Client: Which surface of the target does this antibody Fv cover? The target is a TF-B3 domain-containing protein from Malvoideae.

Target sequence: MSMISKQLTKSDIEKSLLMPTDSFGTFPVPFEGDPFFNVTAVDGTGKAWDFPCFVQPSEGIVSVGWLRFLSGKDVRAGDTVFLHRKPMDDGGGDLTASAKLKIEVKRKIRLMGEDIWAVLQ

Starting design: VH: QVQLVQSGAEVKKPGASVKVSCKASGYEILLSPIHWVRQAPGQGLEWVGWILFIKDDTFYAQKFRGRVTMTRDTSISTAYMELSRLRSDDTAVYYCARGWTRRIGGPPGDYPWGRGTLVTVSS VL: QAVLTQPPSVSGAPGQRVTISCTGSSSNIGAGLYVHWYQQLPGTAPKLLIYENNKRPSGVPDRFSGSKSGTSASLAITGLQAEDEADYYCQSYESNGYDVVFGGGTQLTVL

Consultant: It covers the strands bearing target Phe36, Asn38, Pro52 and Phe54, the loop at Asp34, and the helical Arg68. HC and LC mark the binder's heavy and light chains, each numbered sequentially. Every structure and outcome here reflects a computed view of the interface, not a measurement.

Client: Call the best design so far the parent. What consequence does HC R102V have for binding?

Consultant: Essentially none is predicted, so the parent stays. HC Arg102 lies against target Pro30 and Phe37 and pairs its backbone with Phe36 and Asn38. Valine cannot be placed reliably, so the contacts leave the tie unexplained.

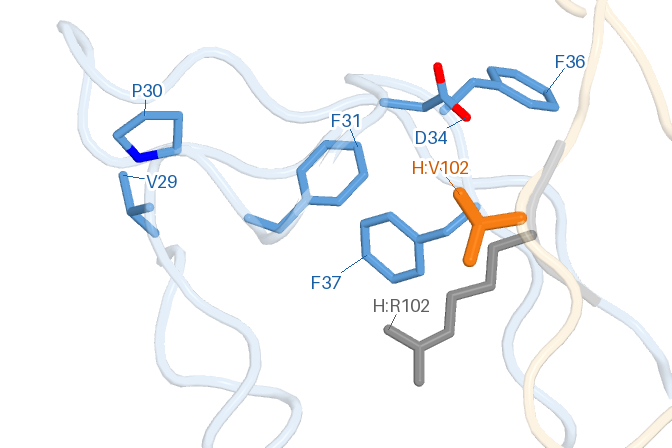
HC R102V near target Pro30, Phe36 and Phe37, with the old side chain gray, the new one orange and target residues blue. Dashes in these pictures mark polar contacts in a single prediction; the discussion ignores those that don't recur across predictions.

Client: Does the HC L31V variant outperform the parent?

Consultant: Yes, by a large predicted margin, and it becomes the parent. HC Leu31 rests on target Asp50 and Pro52, whereas valine makes a backbone hydrogen bond to Asn38. The pose shifts: HC Thr101 also bonds to Asn38, LC Tyr98 meets target Phe54, and HC Arg102 leaves Pro30. The gain may owe more to this reseating than to valine's own side chain.

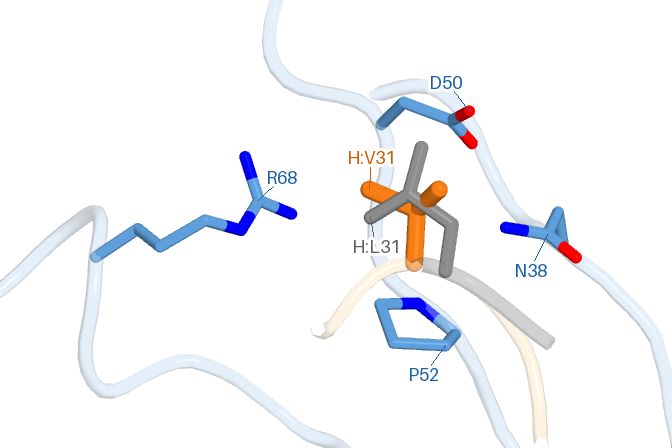
HC L31V with target Asn38, Asp50, Pro52 and Arg68.

Client: Tell me whether HC T101V leaves binding better or worse.

Consultant: Worse, as modelled, so threonine stays. HC Thr101 touches target Phe36 and hydrogen-bonds to Asn38. Valine, similar in size but lacking the hydroxyl, contacts Phe36, Phe37 and Asn38 without that bond, and HC Val31 loses its own bond to Asn38. Extra packing apparently cannot make up for disturbing the bonding there.

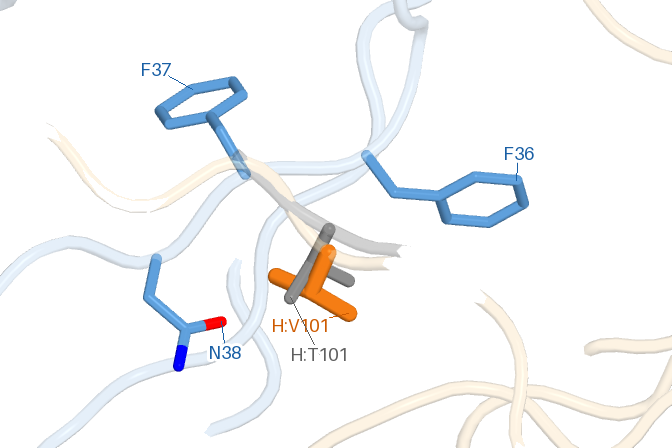
HC T101V with target Phe36, Phe37 and Asn38.

Client: What does LC S95M do to binding?

Consultant: Predicted binding weakens, and the substitution is dropped. LC Ser95 grazes target Phe31 and Pro57; methionine only brushes Pro57, though HC Ile54 gains contact with target Ser63. The longer, greasier side chain seems to find no pocket.

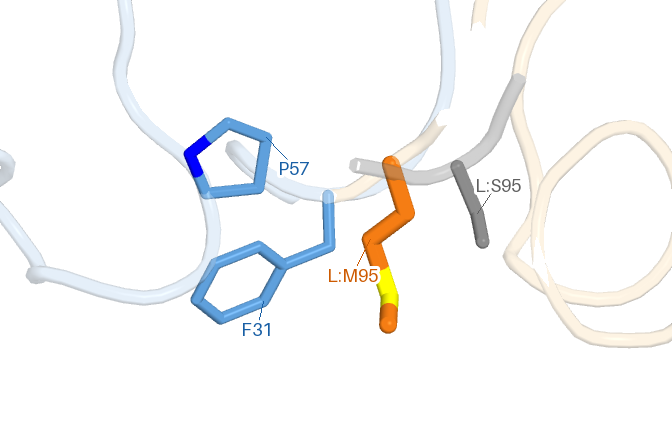
LC S95M with target Phe31 and Pro57.

Client: Is it correct to say that HC W100N beats the parent?

Consultant: No, it is predicted to do far worse and is set aside. HC Trp100 only skims target Asp34 and Phe36, and asparagine's placement is uncertain. Such light contacts don't explain the loss; perhaps the large ring supports its own loop, CDR-H3.

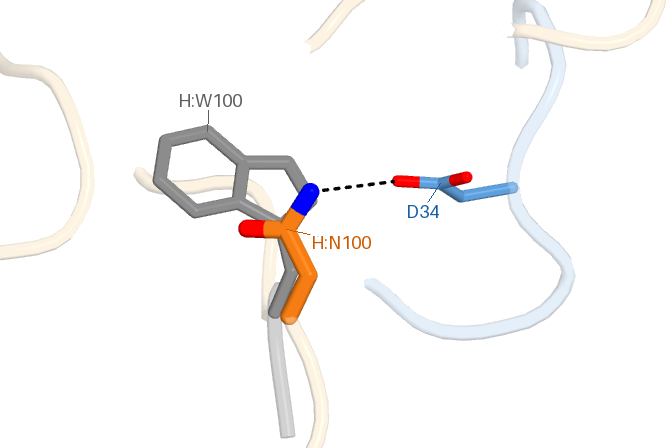
HC W100N beside target Asp34.

Client: Is binding better or worse with LC S95W?

Consultant: Worse in the prediction, so serine remains. Its light touch on target Phe31 and Pro57 gives way to a tryptophan with no consistent target contact, although HC Trp100 settles against Asp34. Together with methionine, this suggests that hydrophobic bulk suits the position poorly.

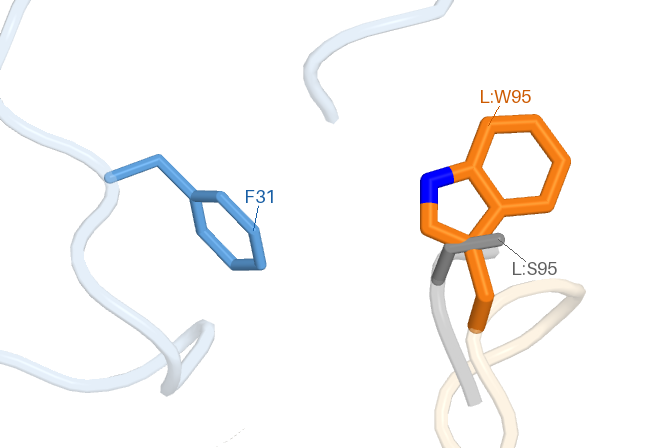
LC S95W beside target Phe31.

Client: How does HC I54F affect binding?

Consultant: Modelled binding becomes stronger, making this the parent. HC Ile54 scarcely reaches target Lys15, while phenylalanine nestles against target Ser16, Pro52, Cys53, Phe54, Ser63, Val64 and Gly65. A broad, flat ring plausibly fits this strand surface better than a branched chain. Hydrogen bonds also form from HC Lys55 to target Ser63 and from LC His36 to target Asp34.

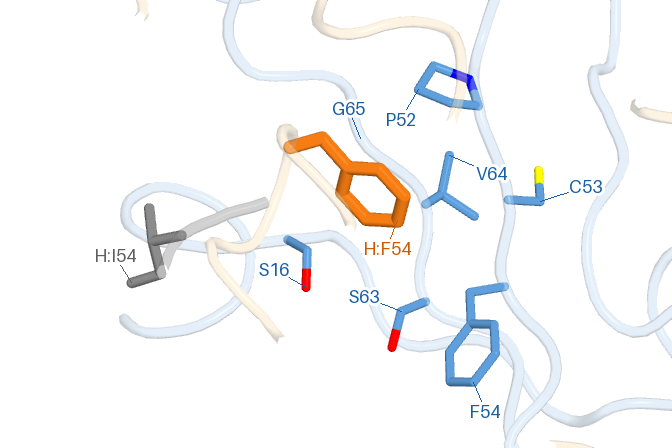
HC I54F, with the old binder laid onto the new pose, near target Ser16, Pro52, Phe54 and Ser63.

Client: Does HC L52V outperform that parent?

Consultant: No, its predicted binding is far weaker, so leucine stays. HC Leu52 spans target Phe36 and Phe54, but the shorter valine reaches only Phe36. HC Trp50 also loses target Phe54, and HC Phe54 loses target Pro52 and Cys53. New contacts from HC Phe53 and HC Phe59 apparently don't compensate. Leucine's reach probably holds this hydrophobic cluster together.

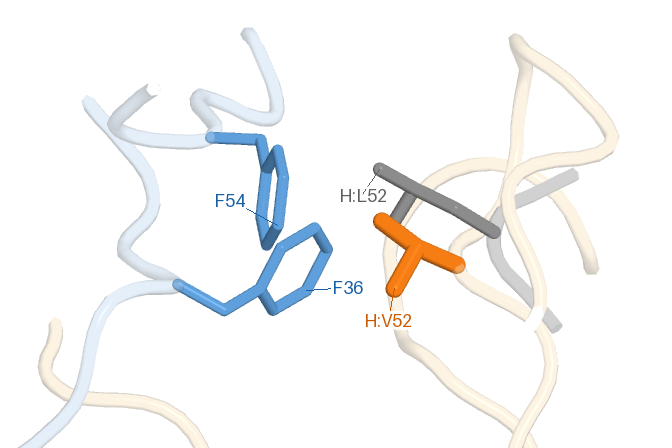
HC L52V with target Phe36 and Phe54.

Client: Tell me whether HC V31L and HC W100Y together leave binding better or worse.

Consultant: Better, by prediction, and both carry forward. The restored HC Leu31 keeps valine's backbone bond to target Asn38 and its contact with Asp50, adding packing against Asn38 and Pro52. HC Tyr100 grazes only Asp34, where tryptophan also brushed Phe36. Hydrogen bonds from HC Lys55 to Ser63 and HC Thr101 to Asn38 disappear, as does LC Leu33's contact with Gly33. This trial cannot credit either substitution alone, and valine was strongly favored in an earlier parent.

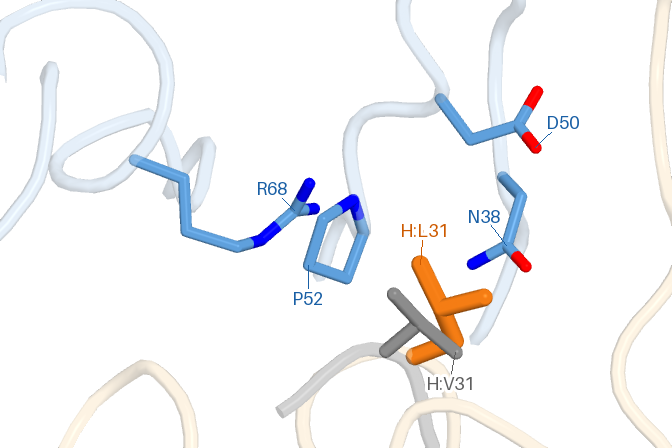
HC V31L with target Asn38, Asp50, Pro52 and Arg68.

Client: What consequence does HC E28D have?

Consultant: Predicted binding is about unchanged, and the parent stands. HC Glu28 both leans on target Arg68 and forms a salt bridge with it. The shorter aspartate keeps just the bridge, while HC Ile104 picks up target Pro30. Either acid seems adequate.

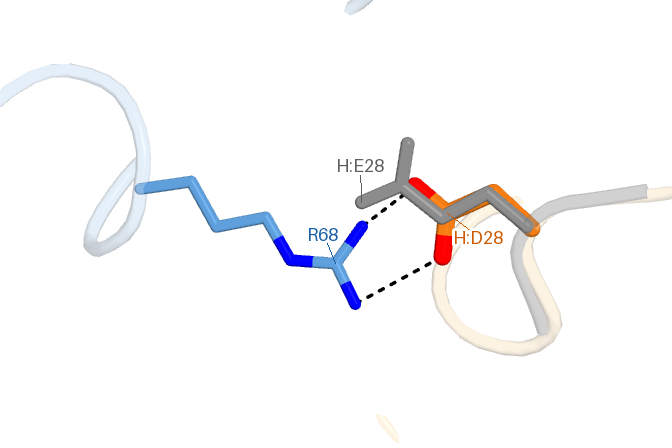
HC E28D beside target Arg68.

Client: Would it be fair to say HC T101W improves on the parent?

Consultant: No, it is predicted to fall far behind and is discarded. Tryptophan retains threonine's contacts with target Phe36 and Phe37 and adds Asn38, but HC Leu31 loses both its bond and its packing there. LC Tyr98 loses its bond to target Gln56, while HC Lys55 gains bonds to Gln56 and Ser63. Like valine here, tryptophan may hurt by loosening HC position 31 from Asn38.

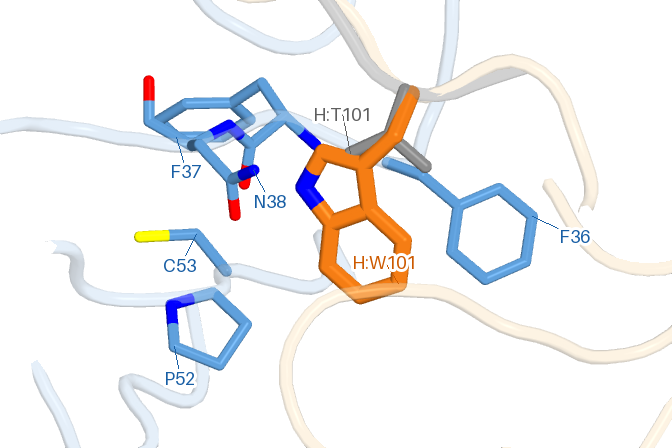
HC T101W with target Phe36, Phe37, Asn38, Pro52 and Cys53.

Client: Does HC R103S leave binding better or worse?

Consultant: Neither; computed binding looks about equal, so arginine stays. HC Arg103's salt bridge to target Asp50 goes, and serine just brushes Asn38. Either that bridge contributes little, or new contacts offset it: HC Ile104 meets target Val29, and LC Leu33 regains Gly33.

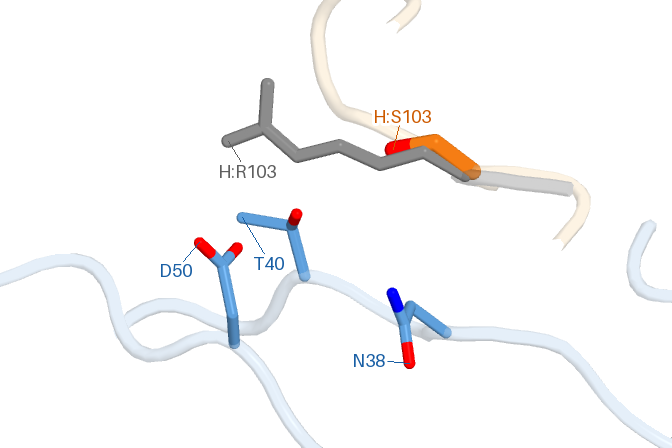
HC R103S with target Asn38, Thr40 and Asp50.

Client: What happens to binding with LC Y98V?

Consultant: Little change is predicted, and the parent is retained. LC Tyr98 sits against target Phe54 and hydrogen-bonds to Gln56 and Glu59, whereas valine hardly reaches Phe54. The contacts don't explain the tie, though exposed hydrogen bonds often add little because water can replace them.

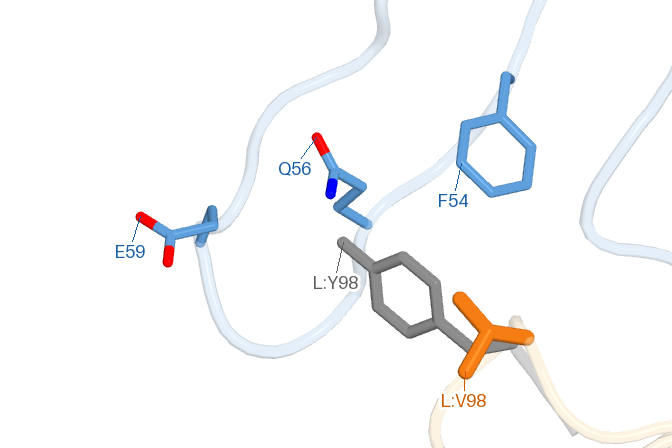
LC Y98V with target Phe54, Gln56 and Glu59.

Client: Does the HC F54I variant outperform the parent?

Consultant: No, it is modelled as far weaker, so phenylalanine stays. The ring's broad footprint shrinks to isoleucine's contacts with target Lys15 and Ser16. The pose shifts, bringing HC Phe53 onto target Pro52, Phe54 and Ser63. HC Glu28 loses its bridge to Arg68, HC Leu31 its packing on Asn38, and HC Lys55 its contact with Ser63. This reversal supports the ring's role as an anchor.

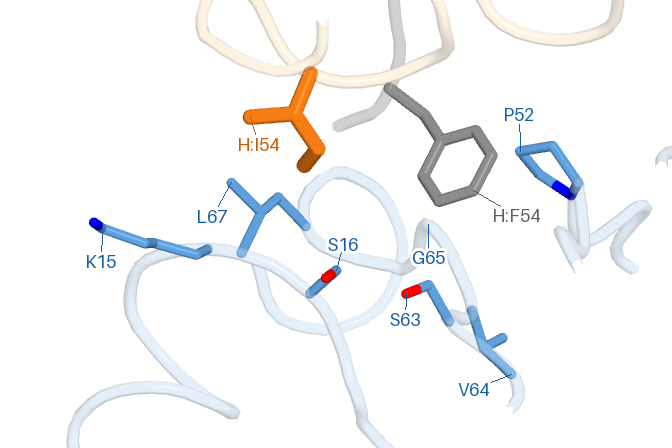
HC F54I near target Lys15, Ser16, Pro52 and Ser63.

Client: Which design comes out best overall?

Consultant: The one carrying HC I54F and HC W100Y, with HC Leu31 as at the start. It is predicted to bind far better than the starting design, with a confidently modelled interface.

Final design: VH: QVQLVQSGAEVKKPGASVKVSCKASGYEILLSPIHWVRQAPGQGLEWVGWILFFKDDTFYAQKFRGRVTMTRDTSISTAYMELSRLRSDDTAVYYCARGYTRRIGGPPGDYPWGRGTLVTVSS VL: QAVLTQPPSVSGAPGQRVTISCTGSSSNIGAGLYVHWYQQLPGTAPKLLIYENNKRPSGVPDRFSGSKSGTSASLAITGLQAEDEADYYCQSYESNGYDVVFGGGTQLTVL

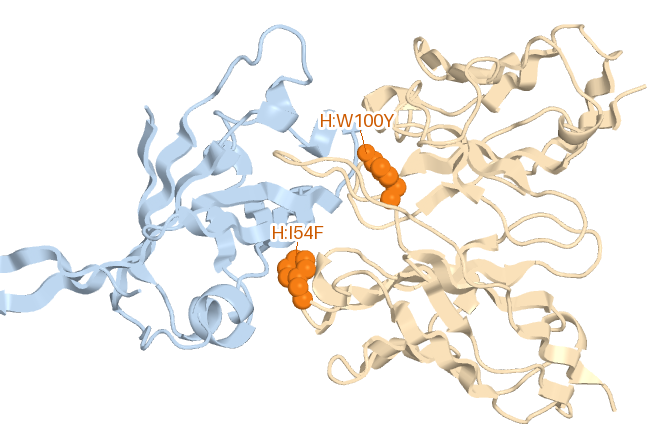
The whole final complex, target pale blue and binder pale orange, with side chains that differ from the start as orange spheres.

Client: What does this target want from a binder?

Consultant: The predictions favor hydrophobic cover for its strands: phenylalanine at HC 54 over target Pro52 and Ser63, and leucine at HC 52 joining HC Trp50 across target Phe36 and Phe54. They also favor threonine at HC 101, a backbone bond from HC 31 to target Asn38, which valine or leucine can supply depending on context, and probably an aromatic ring at HC 100.

The modelled interface further includes backbone pairing of HC Arg102 and HC Ile104 with the target's Asn38 strand, and LC Tyr34, His36 and Tyr93 around target Asp34, though no trial isolates their worth. The predictions tolerate aspartate at HC 28, valine at HC 102 or LC 98, and serine at HC 103. They disfavor hydrophobic bulk at LC 95, valine or tryptophan at HC 101, asparagine at HC 100, and trimming HC 52 to valine or HC 54 to isoleucine.